Engineer: The target is the PglD N-terminal domain-containing protein from Eubacteriales.

Target sequence: MRLGIYGTGGSGREVFDMIEMNPSLKKCWDEIIFIDDTKQEGTFMQCRMMPLVSLCHNIKKDDIKVVIAVGEPTVRKKLYDRVAENGLGLATIIHPLAQVSGSAKIGEGVVIQEHVTISSDAVLEDNVFINGKTIIGHDVHIGMHCQISSFSIVAGYTQVGEETYIGVSSSIRDHIVVGHNVIVSMGAVVMKDVRDNKVVMGNPAREIAENSGSVFK

Starting minibinder: MEPYDPYSEEEVERLARGEKVIRPALPPGLSPVERHRARRARRAALRRARERGAPAEVIREARRALYDR

The two are predicted to dock like this:
């Protein structure tokens, strides 16, 4: 089985290093291929690199699984949809130093980095990316395509909508709803529900903008 | 190709009224393509139910069950 890493930026290199540094992960994959639709076909990090179209022509769909390795949730969704439309399977990659409860439910195309805790009855939907040292509380639900940055805490029973970005070192209160397409700015302390399509910042976190995508530009 | 075992429109209406409607776990023998299509169809139905007024907690439980083994 081959692994396709979709993205050649920082997240792509992090996923590659995570696999290469951990023999239990490395042994799962016969070859790593990078996927980037914006670059000329060639070599990246001593692996083959090609656009998705070329991959679909050269590699049988049953011989490869793909992981989305970009940080912006809207882009994660776009690439996920392309992979799915081409009939490709998605890979879930869990660092051996993560602690994942046996009662947690983990979707496809999920990345869980080192020293993450996924507590009892938590749900991570497809294409969720969780950076290292983050804690996902019991009964938490993380919607599709979310990016949860390092050192974050999502406290118990909290729901996070699809395509939401949770910034580094954020703390999210228990029993709240963080909406769809939200940006929780780094270091924020979220004490109440966050409506869809908002940017929140501070301690306590307050709405500071609509999320129109400009924060990632 | 038709997705495996989707929510019916009657089930969407039941969800919209606040009834807990949980589809059975997808069989382990489905191919990745078949599994993706089935989950995508179920998610789309749950989104329609939410738009029609299904309580967030009802949808959360139904979405959670998509990942049963």
């Amino acid at each position: 089985m081959r692994l396709g890493i979709y993205g050649t930026g920082g997240s792509g290199r992090e996923v590659f290093d995570m696999i290469e540094m951990n023999p239990s992960l490395k042994k799962c994959w016969d070859e790593i291929i990078f996927i980037d639709d914006t670059k000329q076909e060639g070599t990246f990090m001593q692996c083959r690199m090609m656009p998705l179209v070329s991959l679909c022509h050269n590699i049988k769909k049953d011989d490869i699984k793909v992981v989305i390795a970009v940080g912006e949730p809207t882009v994660r969704k776009k690439l996920y949809d392309r992979v799915a439309e081409n009939g490709l399977g998605l890979a879930t990659i869990i660092h051996p130093l993560a602690q994942v409860s046996g009662s947690a439910k983990i979707g496809e195309g999920v990345v869980i980095q080192e020293h993450v805790t996924i507590s009892s009855d938590a749900v991570l939907e497809d294409n969720v990316f969780i950076n290292g040292k983050t804690i996902i509380g019991h009964d938490v639900h993380i919607g599709m395509h979310c990016q949860i940055s390092s050192f974050s805490i999502v406290a118990g029973y909290t729901q996070v909508g699809e395509e939401t970005y949770i910034g580094v070192s954020s703390s999210i209160r228990d029993h709240i709803v963080v909406g769809h397409n939200v940006i929780v700015s780094m270091g924020a302390v979220v004490m109440k529900d966050v409506r869809d399509n908002k940017v929140v910042m501070g301690n306590p976190a307050r709405e500071i903008a609509e999320n129109s995508g400009s924060v990632f530009k | 190709m038709e997705p495996y075992d989707p929510y019916s429109e009657e089930e969407v209406e039941r969800l919209a009224r606040g009834e807990k409607v949980i589809r059975p776990a997808l069989p382990p023998g489905l191919s990745p393509v078949e599994r993706h299509r089935a989950r995508r169809a179920r998610r789309a139905a749950l989104r329609r139910a939410r738009e029609r007024g299904a309580p967030a907690e009802v949808i959360r439980e139904a979405r959670r069950a998509l990942y049963d083994r």

Analyst: Every structure and outcome here is computed by a prediction model, and none is measured.

Engineer: True or false: asparagine in place of Arg35, in the binder's second helix, would favor binding.

Analyst: False; predicted binding is about the same. Arg35 forms a salt bridge with Glu108 in a target loop, and asparagine hydrogen-bonds to the same residue. A neutral polar contact seems an adequate substitute, but the baseline stays as it is.

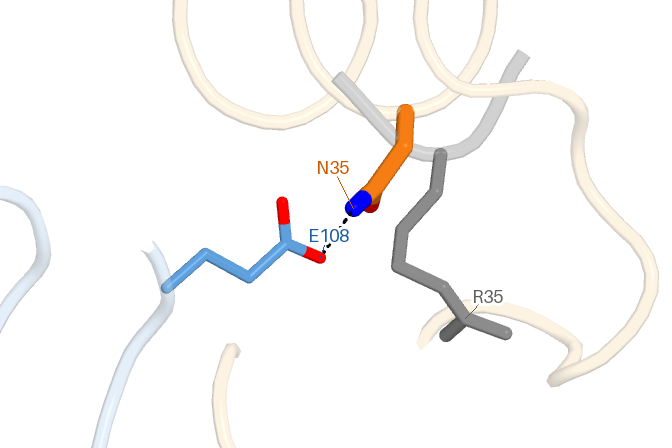
Asparagine in place of Arg35 beside target Glu108, with the old side chain gray, the new one orange and the target blue. These views use one predicted model apiece and draw its polar contacts as dashes; the text follows the consensus of the predictions, so the two can differ.

Engineer: Is serine in place of Tyr67, in the third helix, expected to keep, gain or lose binding?

Analyst: Likely to lose a great deal. The tyrosine lies against target Lys105, Gly107, Glu125 and Asp126, and hydrogen-bonds to the backbone of Asp126. With serine, the binder has no reliable placement, probably because so small a side chain cannot span those loops.

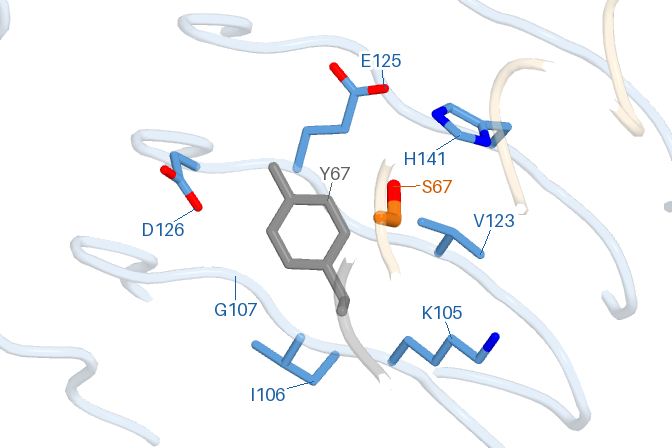
Serine in place of Tyr67, with target Lys105, Gly107, Glu125 and Asp126.

Engineer: What's the effect of tryptophan in place of Arg63, also in the third helix?

Analyst: Negative, by prediction. Arg63 makes salt bridges with target Glu125 and Glu162. Tryptophan is bulky and has no charge to offer these acids, which may be why the model cannot settle on a bound arrangement.

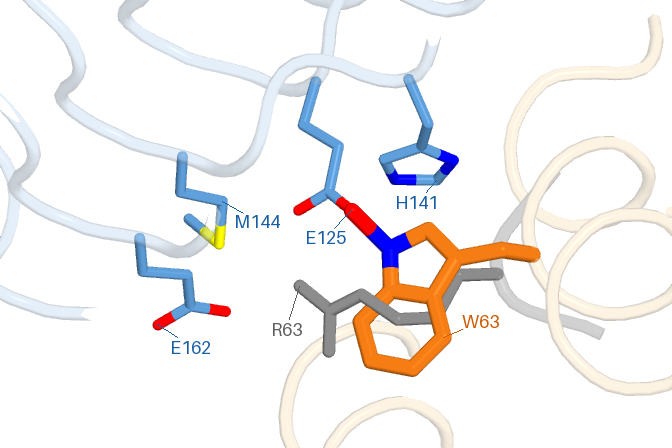
Tryptophan in place of Arg63, with target Glu125, His141, Met144 and Glu162.

Engineer: True or false: with proline in place of Ile22 as well as tryptophan in place of Arg63, the candidate binds less tightly than the baseline.

Analyst: True, it is predicted to bind less tightly. Ile22 sits in a binder loop with no lasting hold on the target. The Arg63 salt bridges are again removed and the docking is again uncertain, so the proline does not rescue the tryptophan.

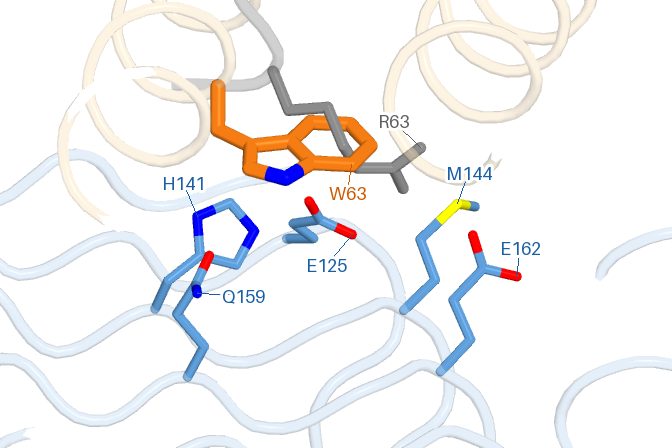
Tryptophan in place of Arg63 in the two-edit candidate, with target Glu125, Gln159 and Glu162.

Engineer: Is binding preserved with isoleucine in place of Arg64, in the third helix?

Analyst: Yes, essentially preserved in the prediction. Arg64 rests against target Lys105, Asp121 and Val123, with a salt bridge and a backbone hydrogen bond to Asp121. Isoleucine keeps only the packing against Lys105 and Val123, suggesting that the polar links are dispensable here. The baseline retains arginine.

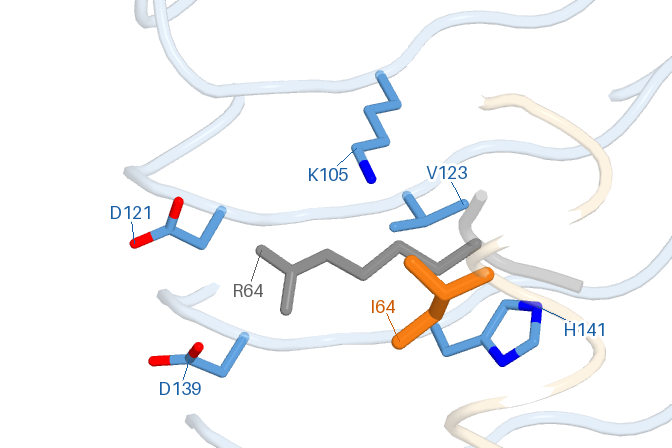
Isoleucine in place of Arg64, with target Lys105, Asp121 and Val123.

Engineer: Is glutamine in place of Arg63 deleterious?

Analyst: Yes, it is predicted to be. The salt bridges to target Glu125 and Glu162 go, and the binder's position becomes unclear. Since a slim polar residue falls short as tryptophan does, the missing positive charge is a likelier cause than bulk alone.

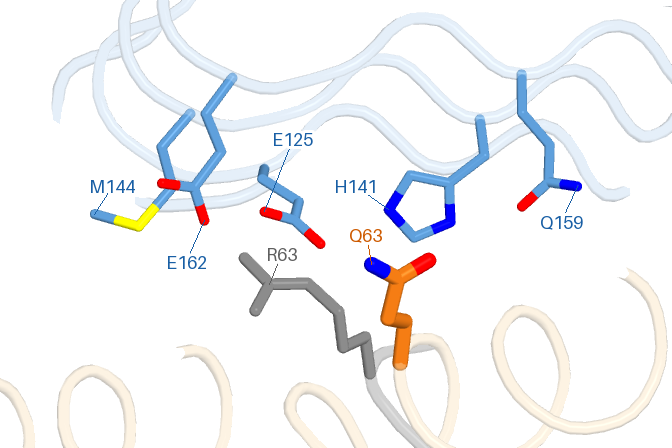
Glutamine in place of Arg63, with target Glu125, His141 and Glu162.

Engineer: True or false: leucine in place of Val33, together with proline in place of Ala56, would favor binding.

Analyst: True, and the predicted gain is large. In the second helix, Val33 touches target Gly87, whereas the longer leucine lies against Glu85 on a target helix. In the third helix, Ala56 only grazes target Gln159, whereas proline meets the nonpolar Val177. Better packing at either site could explain it, but this candidate cannot divide the credit. It becomes the baseline, with both edits.

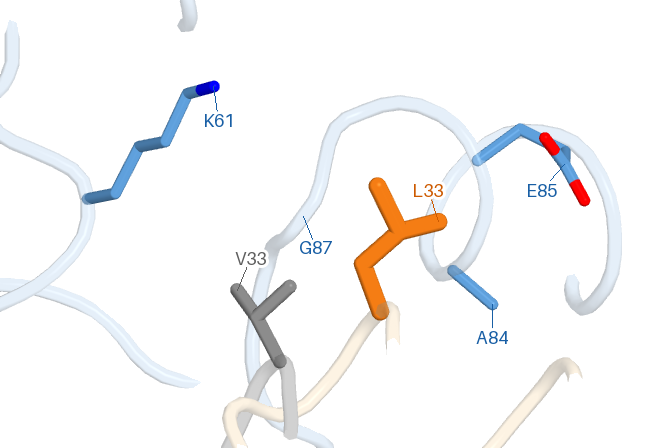
Leucine in place of Val33, with target Ala84, Glu85 and Gly87.

Engineer: On this new baseline, should serine in place of Tyr67 keep, gain or lose binding?

Analyst: Likely to lose it, again heavily. Without the ring's contacts from target Lys105 to Asp126, or the hydrogen bond to the Asp126 backbone, no dependable complex emerges. Leu33 and Pro56 apparently cannot compensate.

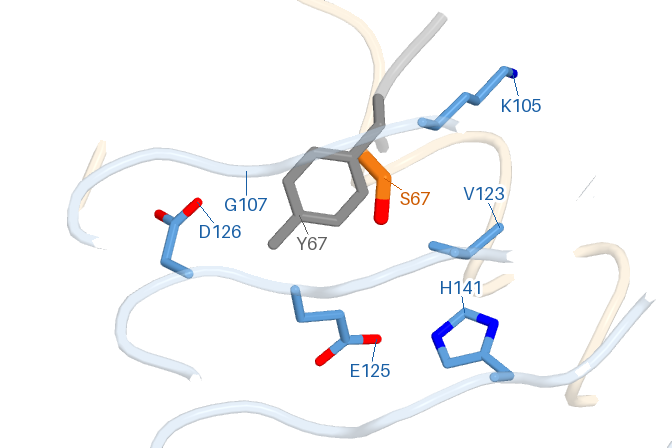
Serine in place of Tyr67, with target Lys105, Gly107, Val123, Glu125 and Asp126.

Engineer: What's the effect of histidine in place of Leu33?

Analyst: Negative, in the model. Histidine gives up leucine's contact with target Glu85 and sits by Gly87, as valine does. With Pro56 unchanged, this suggests that leucine contributes in its own right, perhaps by fitting against the carbon portion of the glutamate.

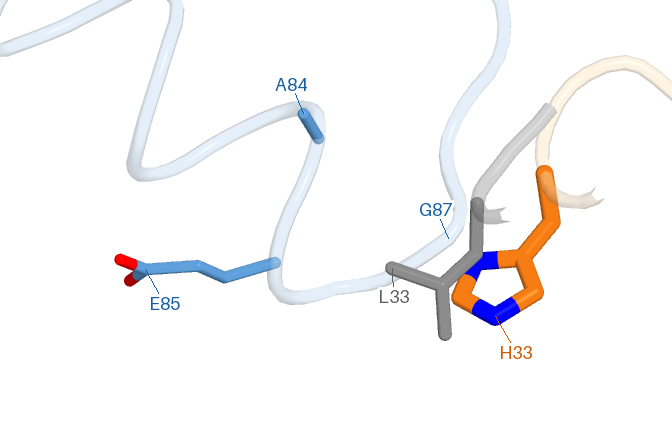
Histidine in place of Leu33, with target Ala84, Glu85 and Gly87.

Engineer: True or false: with lysine in place of Arg43, in the second helix, the candidate binds less tightly than the baseline.

Analyst: True, predicted binding is far weaker. In this baseline, Arg43 leans on target Met144. Lysine keeps that contact and adds salt bridges to target Glu125 and Glu162, while binder His36 gains a hydrogen bond to target Tyr80. These apparent gains do not explain the loss.

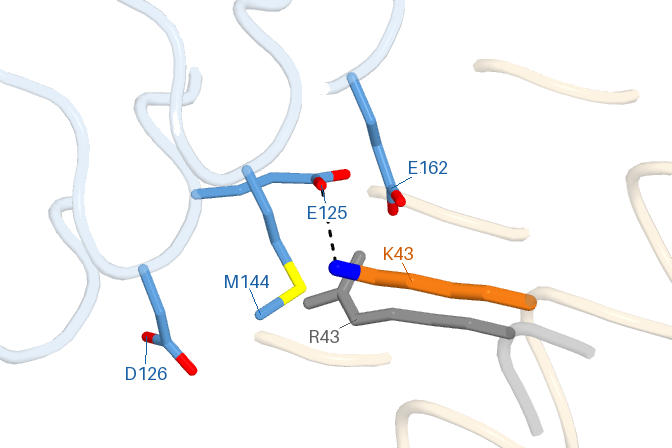
Lysine in place of Arg43, with target Glu125, Met144 and Glu162.

Engineer: Is binding preserved with serine in place of Asp68, in the binder's terminal loop?

Analyst: No, it is predicted to fall. Asp68 forms a salt bridge with target Lys105, while serine finds no steady partner. Binder Arg64 also loses its packing against Lys105 and its salt bridge to target Asp121, so the acid may help organize this whole corner.

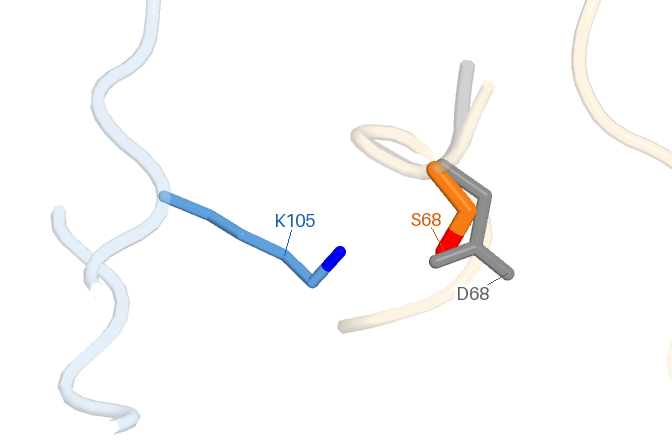
Serine in place of Asp68, with target Lys105.

Engineer: Is glutamine in place of Tyr67 deleterious?

Analyst: Yes, severely so in the prediction, and the binder cannot be placed with confidence. Glutamine can form hydrogen bonds, but it presumably cannot reproduce the broad, flat surface that tyrosine lays against target Lys105, Gly107, Glu125 and Asp126.

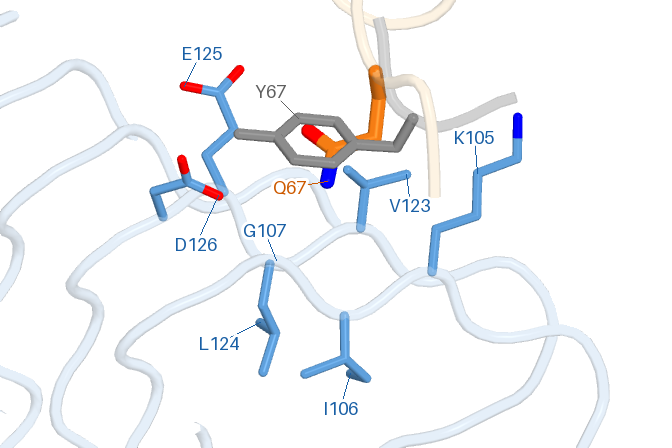
Glutamine in place of Tyr67, with target Lys105, Gly107, Glu125 and Asp126.

Engineer: True or false: methionine in place of Arg43 would favor binding.

Analyst: True, predicted binding improves. Both side chains touch target Met144, but methionine does so without bringing a charge to that nonpolar residue. It outranks both arginine and lysine, which suggests that this spot prefers a neutral, flexible chain. Met43 joins the baseline.

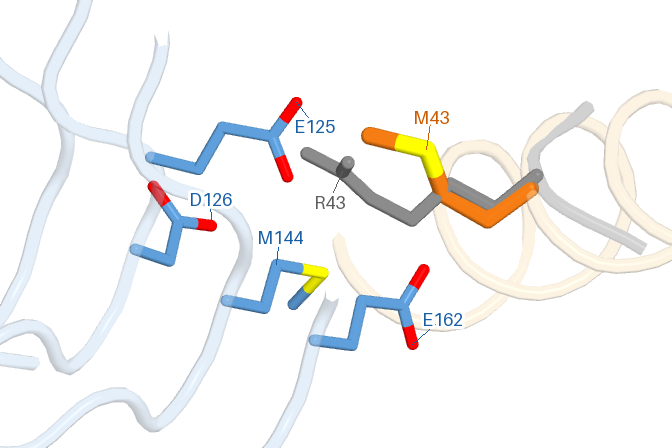
Methionine in place of Arg43, with target Glu125, Asp126, Met144 and Glu162.

Engineer: Is leucine in place of Arg39, one helical turn earlier, expected to keep, gain or lose binding?

Analyst: Likely to gain. Arg39 forms salt bridges with target Glu108 and Asp126, whereas leucine settles against Met144. Binder Arg35 then picks up a salt bridge to Asp126 and packing against Glu108. The benefit may come from covering more of Met144 while a neighbor attends to the acids. Leu39 is carried forward.

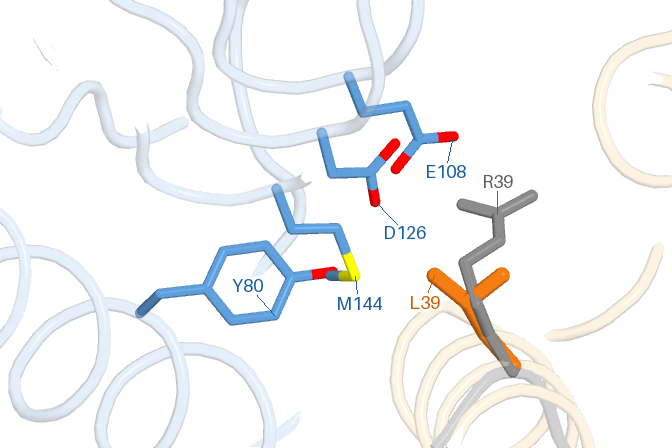
Leucine in place of Arg39, with target Glu108, Asp126 and Met144.

Engineer: What does valine in place of His36, in the second helix, do to binding?

Analyst: Negative, and the predicted drop is large. His36 sits against Ala84 on a target helix, and with valine the model finds no trustworthy binding position. The shorter, branched side chain may fill the space poorly or suit the binder's helix less well.

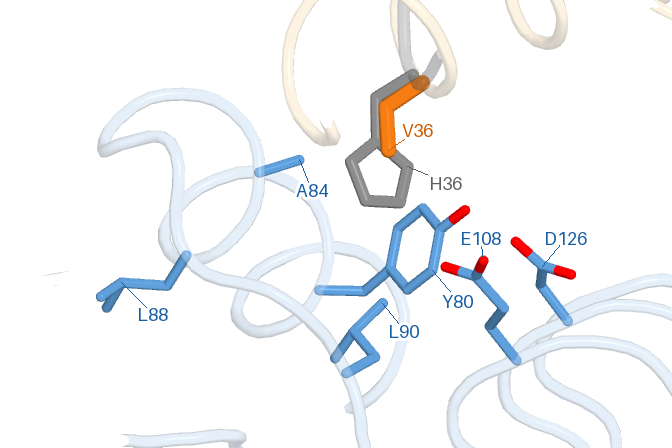
Valine in place of His36, laid onto the baseline's pose, with target Tyr80, Ala84 and Leu88.

Engineer: True or false: with alanine in place of Arg50, in the second helix, and phenylalanine in place of Tyr67, the candidate binds less tightly.

Analyst: True, far less tightly by prediction. Alanine loses the salt bridge from Arg50 to target Asp196. Phenylalanine still touches target Gly107 and Glu125, but loses Lys105 and lacks the hydroxyl that hydrogen-bonds to Asp126. Binder Asp68 gains packing against Lys105. Either edit, or both, could cause the drop.

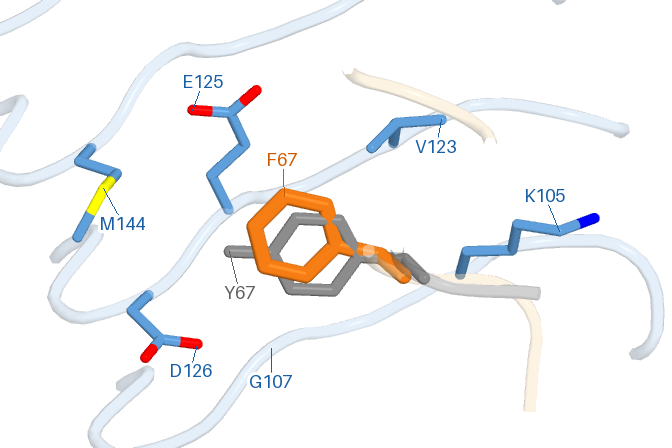
Phenylalanine in place of Tyr67, with target Lys105, Gly107, Glu125 and Asp126.

Engineer: Is binding preserved with histidine in place of Arg35 and asparagine in place of Arg40, both in the second helix?

Analyst: No, computed binding is reduced. Arg35 forms salt bridges with target Glu108 and Asp126, which histidine only brushes. Arg40 pairs with target Glu85, while asparagine just reaches Asp81. Binder Arg64 and Asp68 also lose their contacts with target Lys105, including a like-charge approach by Arg64. Lost charge pairing is a plausible cause, though the two edits cannot be separated.

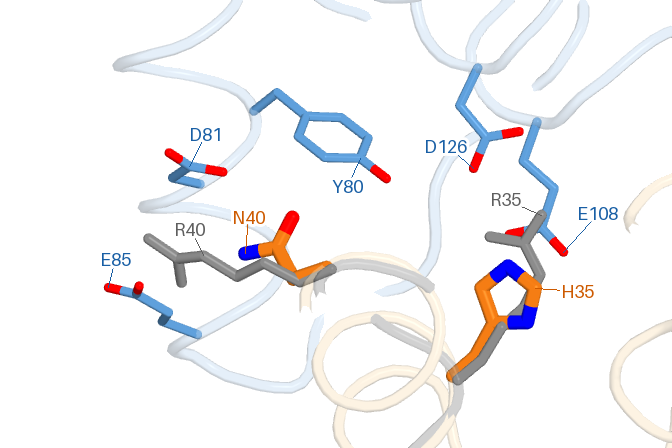
Histidine in place of Arg35 and asparagine in place of Arg40, with target Asp81, Glu85, Glu108 and Asp126.

Engineer: Which candidate ranks highest overall?

Analyst: The one carrying Leu33, Leu39, Met43 and Pro56. It is predicted to bind far better than the start, with a confidently modelled interface.

Its sequence: MEPYDPYSEEEVERLARGEKVIRPALPPGLSPLERHRALRARMAALRRARERGAPPEVIREARRALYDR

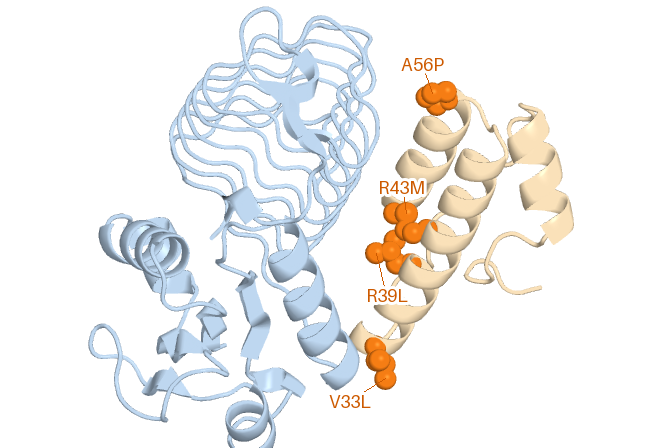
The final complex, with the target pale blue, the binder pale orange and the side chains that differ from the start as orange spheres.

Engineer: What does this target want from a binder?

Analyst: The predictions favor nonpolar packing alongside well-placed charges. On the binder's second helix, they favor leucine at 33 against target Glu85, histidine at 36 against Ala84, and leucine at 39 with methionine at 43 over Met144. Arginines at 35, 40 and 50 pair with target acids, although their individual worth is unsettled, and asparagine serves about as well at 35 in the starting design.

On the third helix and the tail, they favor tyrosine at 67 reaching target Asp126, arginine at 63 between Glu125 and Glu162, and aspartate at 68 beside Lys105. Proline at 56, against target Val177, is supported only in company with Leu33, and position 64 tolerates isoleucine in the starting design.

They argue against serine or glutamine at 67, tryptophan or glutamine at 63, valine at 36, histidine at 33, serine at 68 and lysine at 43, and phenylalanine at 67 remains suspect. Extra salt bridges do not by themselves improve predicted binding, and around target Met144 the uncharged side chains do best.